The target is a zinc-ribbon domain containing protein from Betaproteobacteria.

Target sequence: MTISIDRSQWCRRSQRTTGHYDEDATEYEGIRCKCRLCTRSFVFTAEEQKNAYEVEKRFVWYLPKHCKECASHRESIEEPTKASRQEEGVSLNPVSC

Starting antibody Fv, numbered sequentially along each chain: VH: EVQLVESGGVLVKPGGSLKLSCAASGFTFSSNMMSWVRQTPEKRLEWVATITSLGRNTYYTDDVKGRFTVSRDNARNNLFLQMSHLRSEDTGIYYCSRSKNHIPGLFWGRGTTLTVSS VL: DIQMTQSPTSLSVSVGETVTITCRISENDDSPVAWYQQKEGKSPQLLVYANSRLADGVPSRFSGSGSGTQYSLKINSLQSEDFGNYYCQHYGTYPWTFGGGTKVEIK

The predicted pose of the binder on its target:
Amino acid sequence: MTISIDRSQWCRRSQRTTGHYDEDATEYEGIRCKCRLCTRSFVFTAEEQKNAYEVEKRFVWYLPKHCKECASHRESIEEPTKASRQEEGVSLNPVSC
Amino acid sequence: EVQLVESGGVLVKPGGSLKLSCAASGFTFSSNMMSWVRQTPEKRLEWVATITSLGRNTYYTDDVKGRFTVSRDNARNNLFLQMSHLRSEDTGIYYCSRSKNHIPGLFWGRGTTLTVSS
Amino acid sequence: DIQMTQSPTSLSVSVGETVTITCRISENDDSPVAWYQQKEGKSPQLLVYANSRLADGVPSRFSGSGSGTQYSLKINSLQSEDFGNYYCQHYGTYPWTFGGGTKVEIK
Repeated sequence: MTISIDRSQWCRRSQRTTGHYDEDATEYEGIRCKCRLCTRSFVFTAEEQKNAYEVEKRFVWYLPKHCKECASHRESIEEPTKASRQEEGVSLNPVSC
Repeated sequence: EVQLVESGGVLVKPGGSLKLSCAASGFTFSSNMMSWVRQTPEKRLEWVATITSLGRNTYYTDDVKGRFTVSRDNARNNLFLQMSHLRSEDTGIYYCSRSKNHIPGLFWGRGTTLTVSS
Repeated sequence: DIQMTQSPTSLSVSVGETVTITCRISENDDSPVAWYQQKEGKSPQLLVYANSRLADGVPSRFSGSGSGTQYSLKINSLQSEDFGNYYCQHYGTYPWTFGGGTKVEIK
């Protein structure tokens, strides 16, 4: 099963860059990520990418920091202070387009 | 095992022409964007050119536009850089570089040395 | 065009020390930053991409951080195998631009 890229649905900022896909790519593919909390590998799936970039309008350089299990507990476990978050640096944070 | 092997670098006089090659193996070449990056004698890295996975788009640093052409042969897993009107400032080690999902520089070849000198 | 100013140009440090290398981008265009290590006589190798993500096989003593116009590579508890040159790179929009490099020497 393939998950097609519709670049016209990317936010305006995203349309000015390539994101994780060059201009020849027509389909999303899973991207392996490492969870910052439990350190295990997980996949940011093609379906999740399409939703993130085309529906939720996240910036196309966005990648999740946490696996689904750790994300579901984020409010109680991983809501660090502002200082902690700033010290980690901000990856390509999803900015409302 | 991923391999990128550049070849074709030699001594060339200013104004000359030369074609560099990069032979790729150990990965799906046609799903990877490929780039040429050169390293000057002063050890600075300079991006030269990038070609998209299917070759539909090419991009160049301003210094080389009109003089260099990047191309690829996905059937034979080869990347090329055709160079003309070479100048002394083109001297350096030329690397081919592989990107996947726009993660730049996932793998670099060993480089091929071009010297442009009288 | 984006200019990247990398500092310091060189460092002389002892094993076990912490090193920080900085790149400043002339303007924020939302493009990501990568970091490379190049040992003498070898090709560059990717350490960090997307500002802060470690490439596969890179030791956890390396970390990347930053946003906007300022980015850093940190090496905690430097080991003898870490000497060499380090380069930042802006990518995601063309032209791609490298920083000028930082030579890290072991005392």

All structures here are computed, so every effect on binding is a prediction, not a measurement.

## VH Leu54 and VL Tyr49

The first mutant changes VH leucine 54 to lysine in CDR-H2 and VL tyrosine 49 to phenylalanine in the framework. It ranks far higher and becomes the parent. Lys54 keeps leucine's packing and backbone hydrogen bond with target Asp24, and its charge may suit this acidic loop. Phe49 rests against target Leu63, where tyrosine had no steady contact. The pose shifts too, giving VH His102 hydrogen bonds to target Tyr53 and the Val60 backbone. Neither change can be credited alone.

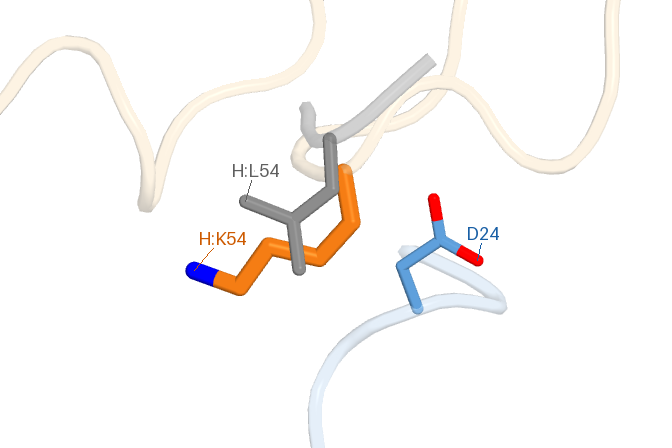
VH leucine 54 to lysine beside target Asp24, with the old side chain gray, the new one orange and the target blue. Throughout, dashed lines are the polar contacts of just the one model drawn; a bond that most other predictions lack is treated as absent in the text.

## VL Arg53

Changing VL arginine 53 to aspartate in CDR-L2 leaves the ranking about level, and the parent stays. Arginine packs against target Leu63 and hydrogen-bonds to the Pro64 backbone, but lies near the like-charged Arg36. Aspartate only grazes Leu63, so relief from repulsion may offset the lost contacts.

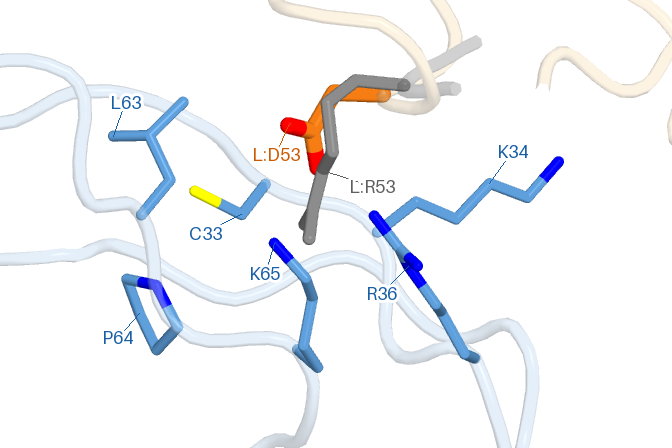
VL arginine 53 to aspartate, with target Arg36, Leu63 and Pro64.

## VH His102 and VL Arg53

VH histidine 102 to tyrosine in CDR-H3, paired with VL arginine 53 to lysine, ranks far lower. No reliable pose emerges. In the parent, His102 nestles among target Tyr21, Ile31, Tyr53, Trp61 and Leu63. A larger ring may not fit there, though the lysine could also contribute.

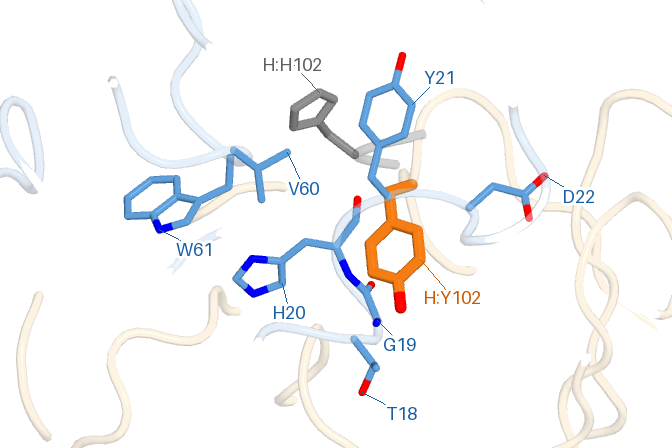
VH histidine 102 to tyrosine, laid onto the parent's pose near target His20, Tyr21, Val60 and Trp61.

## VH Thr52 and VL Tyr94

With VH threonine 52 to phenylalanine in CDR-H2 and VL tyrosine 94 to tryptophan in CDR-L3, the ranking hardly moves, and the parent is kept. Phe52 trades a hydrogen bond to target Asp24 for broader packing along Asp22 to Asp24. Trp94 still touches target Gly19 and now hydrogen-bonds to Thr18. Gains and losses seem to balance.

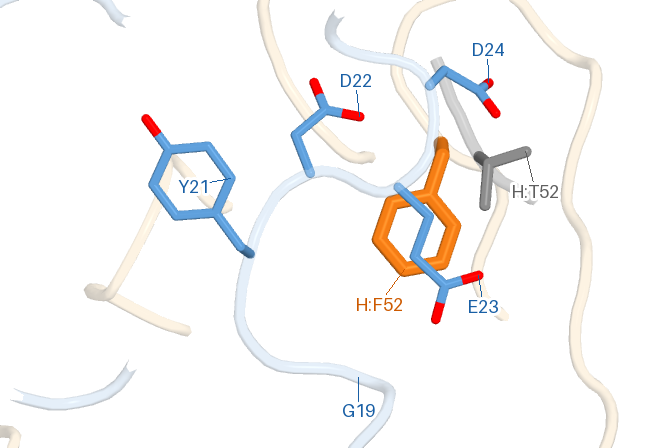
VH threonine 52 to phenylalanine, with target Asp22, Glu23 and Asp24.

## VH Ser53 and VL Ala50

This mutant combines VH serine 53 to isoleucine in CDR-H2 with VL alanine 50 to glutamate in CDR-L2, and ranks far below the parent. Serine hydrogen-bonds to target Asp22 through both backbone and side chain, while isoleucine keeps only the backbone bond and adds packing. Glu50 bonds to target His20, but the pose shifts and VH His102 loses its bond to target Tyr53.

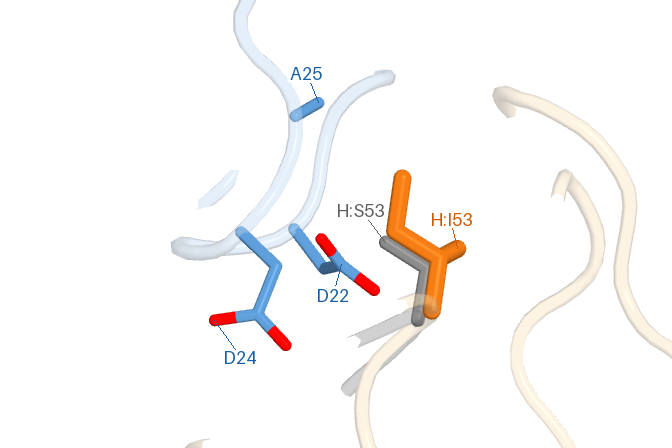
VH serine 53 to isoleucine, with target Asp22, Asp24 and Ala25.

## VH Ser53 alone

On its own, VH serine 53 to glycine ranks far lower. The backbone bond to target Asp22 survives, but the hydroxyl's bond is gone, as is the link from VH His102 to target Tyr53. The hydroxyl probably helps anchor the loop, and glycine may also make it floppier.

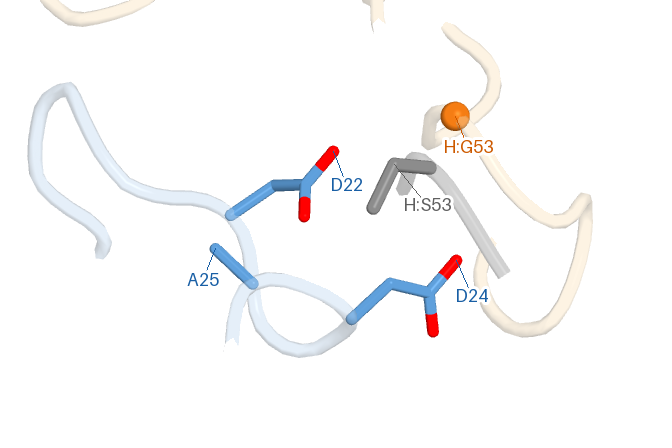
VH serine 53 to glycine, with target Asp22, Asp24 and Ala25.

## VH Tyr59

The ranking falls steeply when VH tyrosine 59 changes to tryptophan in CDR-H2. Tyrosine packs against target Glu23 and hydrogen-bonds to it. Tryptophan, bulkier and without the hydroxyl, merely brushes target Arg16 and Thr18. The pose shifts, and VH Thr52 and Lys54 swap their bonds from target Asp24 to Glu23, suggesting that tyrosine holds the loop in register.

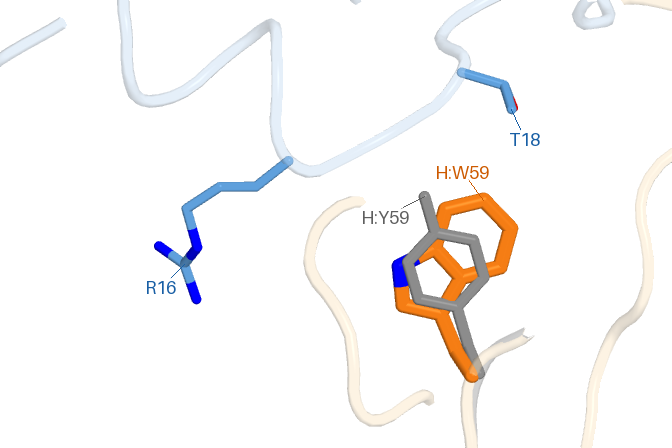
VH tyrosine 59 to tryptophan near target Arg16 and Thr18, with the parent laid onto the new pose.

## VH Ser53 and VL Pro32

Together, VH serine 53 to tyrosine and VL proline 32 to valine in CDR-L1 rank far lower. Val32 gains packing on target Trp61, but Tyr53 of VH leans on target Ala25 and loses both bonds to Asp22 as the pose shifts. Tyrosine's hydroxyl probably reaches too far to replace serine's.

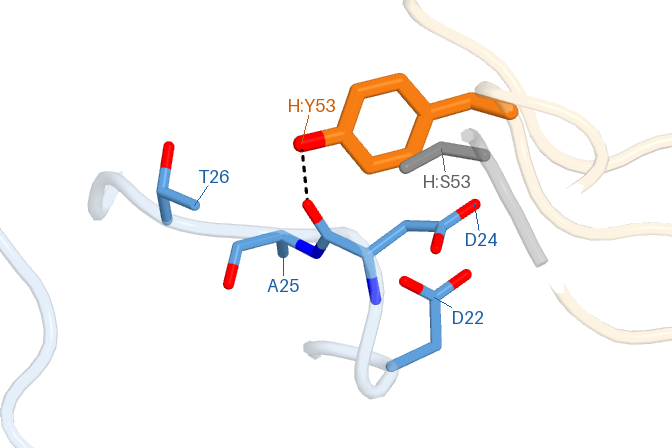
VH serine 53 to tyrosine, with target Asp22, Asp24, Ala25 and Thr26.

## VH Lys100 and VL Ala50

VH lysine 100 to arginine in CDR-H3, with VL alanine 50 to lysine, also ranks much lower. Despite keeping the charge, Arg100 loses the salt bridge to target Glu29, and Lys50 scarcely reaches target His20. VH Thr52 and Lys54 again slip from target Asp24 to Glu23. Either change could cause the shift.

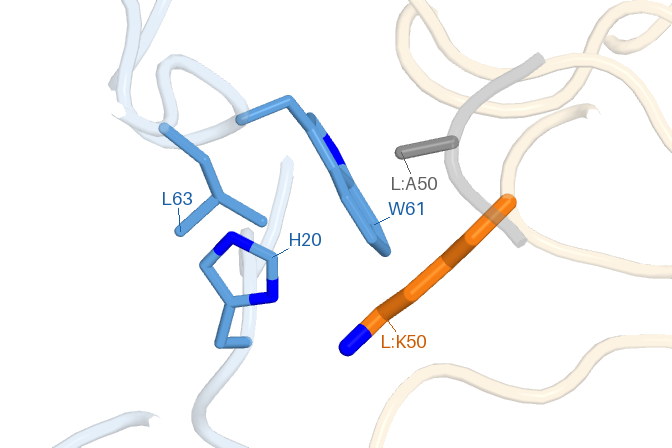
VL alanine 50 to lysine, with target His20, Trp61 and Leu63.

## VH Ser53 and VL Ser52

Pairing VH serine 53 to aspartate with VL serine 52 to arginine in CDR-L2 drops the mutant far down the ranking. Its pose is too uncertain to interpret. The serines hydrogen-bond to target Asp22 and Arg36, respectively, so each replacement would face a like charge, making repulsion a plausible cause.

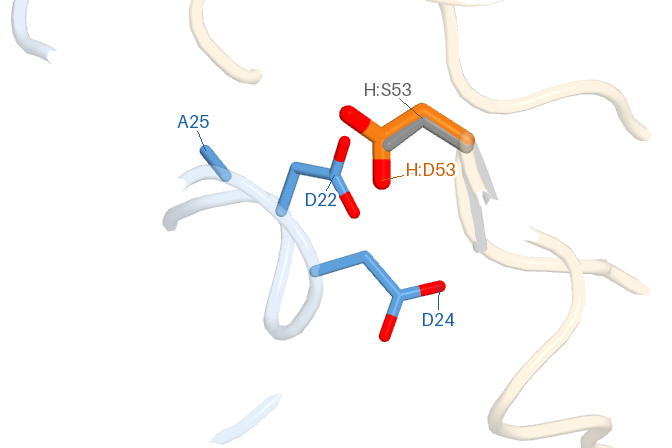
VH serine 53 to aspartate, laid onto the parent's pose near target Asp22, Asp24 and Ala25.

## VH Arg56 and Asn57

Two CDR-H2 changes, VH arginine 56 to tyrosine and asparagine 57 to leucine, rank far lower. The model settles on no dependable pose. In the parent, Arg56 packs against target Asp24 and bonds to it through the backbone, while Asn57 hydrogen-bonds to Glu23. Less polar replacements probably suit these carboxylates poorly.

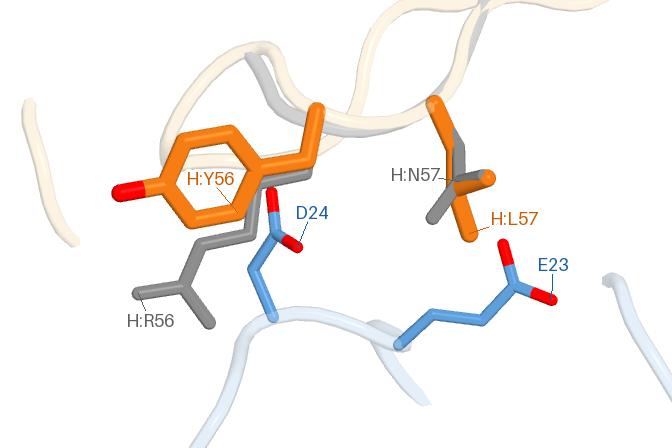
VH arginine 56 to tyrosine and asparagine 57 to leucine, laid onto the parent's pose near target Glu23 and Asp24.

## VH Asn101

Changing VH asparagine 101 to glycine in CDR-H3 lowers the ranking sharply. Asparagine packs against target Tyr21, whereas glycine only skims His20. In the shifted pose, neighboring VH His102 loses its contacts with target Tyr21 and the Val60 backbone, so asparagine may help position it.

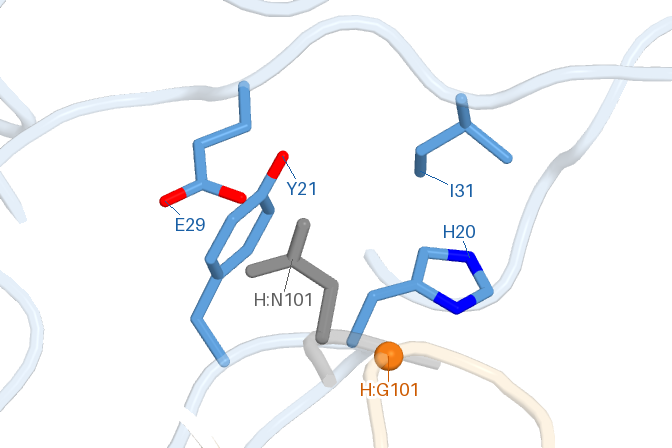
VH asparagine 101 to glycine, with target His20, Tyr21, Glu29 and Ile31.

## VH Ser31 and Asn101

The mutant with VH serine 31 to histidine in CDR-H1 and VH asparagine 101 to lysine ranks far lower. His31, like serine, makes only glancing contact. Lys101 keeps the packing on target Tyr21 and forms a salt bridge to Glu29, but VH Lys100 loses its own. The bridge is merely relocated, while the pose shifts and VH His102 parts from its hydrogen bond with target Tyr53.

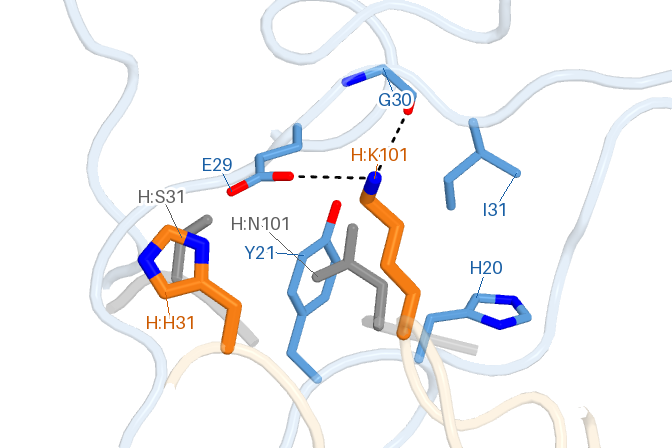
VH asparagine 101 to lysine and serine 31 to histidine, with target Tyr21, Glu29 and Gly30.

## VL Ser52

VL serine 52 to phenylalanine ranks higher and becomes the new parent. The hydrogen bond to target Arg36 gives way to packing against Arg36 and Lys65. An aromatic ring can lie along such long, positive side chains without repelling them, which may explain the gain despite the loss of two salt bridges elsewhere, including that of VH Lys100.

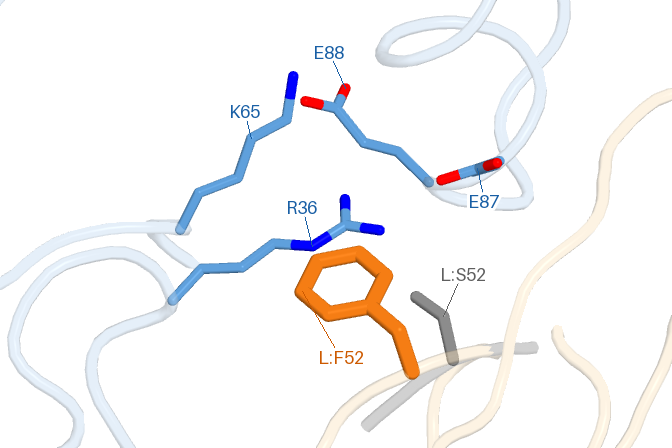
VL serine 52 to phenylalanine, with target Arg36 and Lys65.

## VL Arg53 and Leu54

In CDR-L2, VL arginine 53 to methionine with leucine 54 to histidine ranks higher, and both changes carry forward. Met53 gives up bonds to the target backbone but packs against Cys33 as well as Leu63, and removes a positive charge from a basic neighborhood. His54 keeps leucine's packing on target Lys34, in a strand, and adds a hydrogen bond. The salt bridge from VH Lys100 to target Glu29 returns. The two changes' contributions cannot be separated.

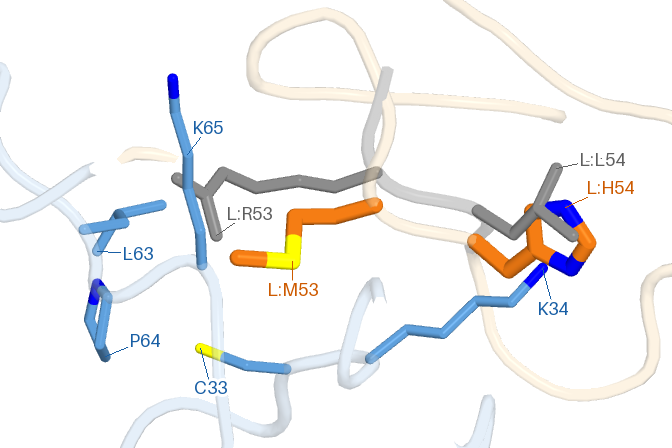
VL arginine 53 to methionine and leucine 54 to histidine, with target Cys33, Lys34 and Leu63.

## VL Asp29

Changing VL aspartate 29 to proline in CDR-L1 leaves the ranking essentially unchanged, so the parent stands. Both residues barely reach target Trp61, and the aspartate's contact with Arg13 is just as faint. This position seems peripheral.

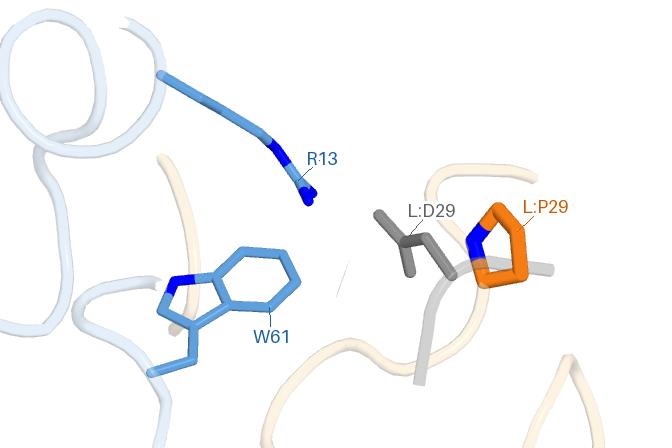
VL aspartate 29 to proline, with target Arg13 and Trp61.

## What the target favors

The best design carries VH Lys54 and VL Phe49, Phe52, Met53 and His54. It ranks far above the start, with a confidently predicted interface.

Final sequence: VH: EVQLVESGGVLVKPGGSLKLSCAASGFTFSSNMMSWVRQTPEKRLEWVATITSKGRNTYYTDDVKGRFTVSRDNARNNLFLQMSHLRSEDTGIYYCSRSKNHIPGLFWGRGTTLTVSS VL: DIQMTQSPTSLSVSVGETVTITCRISENDDSPVAWYQQKEGKSPQLLVFANFMHADGVPSRFSGSGSGTQYSLKINSLQSEDFGNYYCQHYGTYPWTFGGGTKVEIK

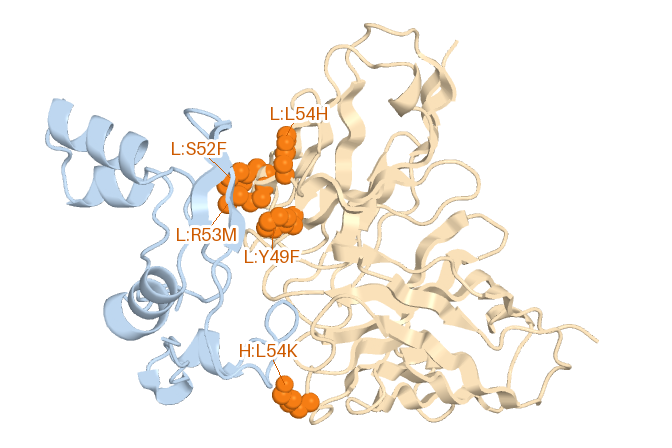
The final complex, with the target pale blue, the binder pale orange and the changed side chains as orange spheres.

Against the target's acidic loop, Asp22 to Asp24, the predictions favor hydrogen-bond donors in CDR-H2: a small hydroxyl at VH Ser53, a phenol at Tyr59, and basic residues at 54 and 56 whose backbones bond to target Asp24. In CDR-H3, they favor keeping VH Asn101 against target Tyr21, His102 among the target's aromatic and aliphatic side chains, and Lys100 near target Glu29.

Around target Lys34, Arg36, Leu63 and Lys65, they favor uncharged VL side chains that pack well: an aromatic ring at 52, and methionine at 53 together with histidine at 54.

They argue against replacing VH Ser53, Tyr59 or Asn101 and, less certainly, against enlarging VH His102, charging VL Ala50 or placing like charges face to face. New contacts tend not to pay when they pull CDR-H2 or CDR-H3 out of place.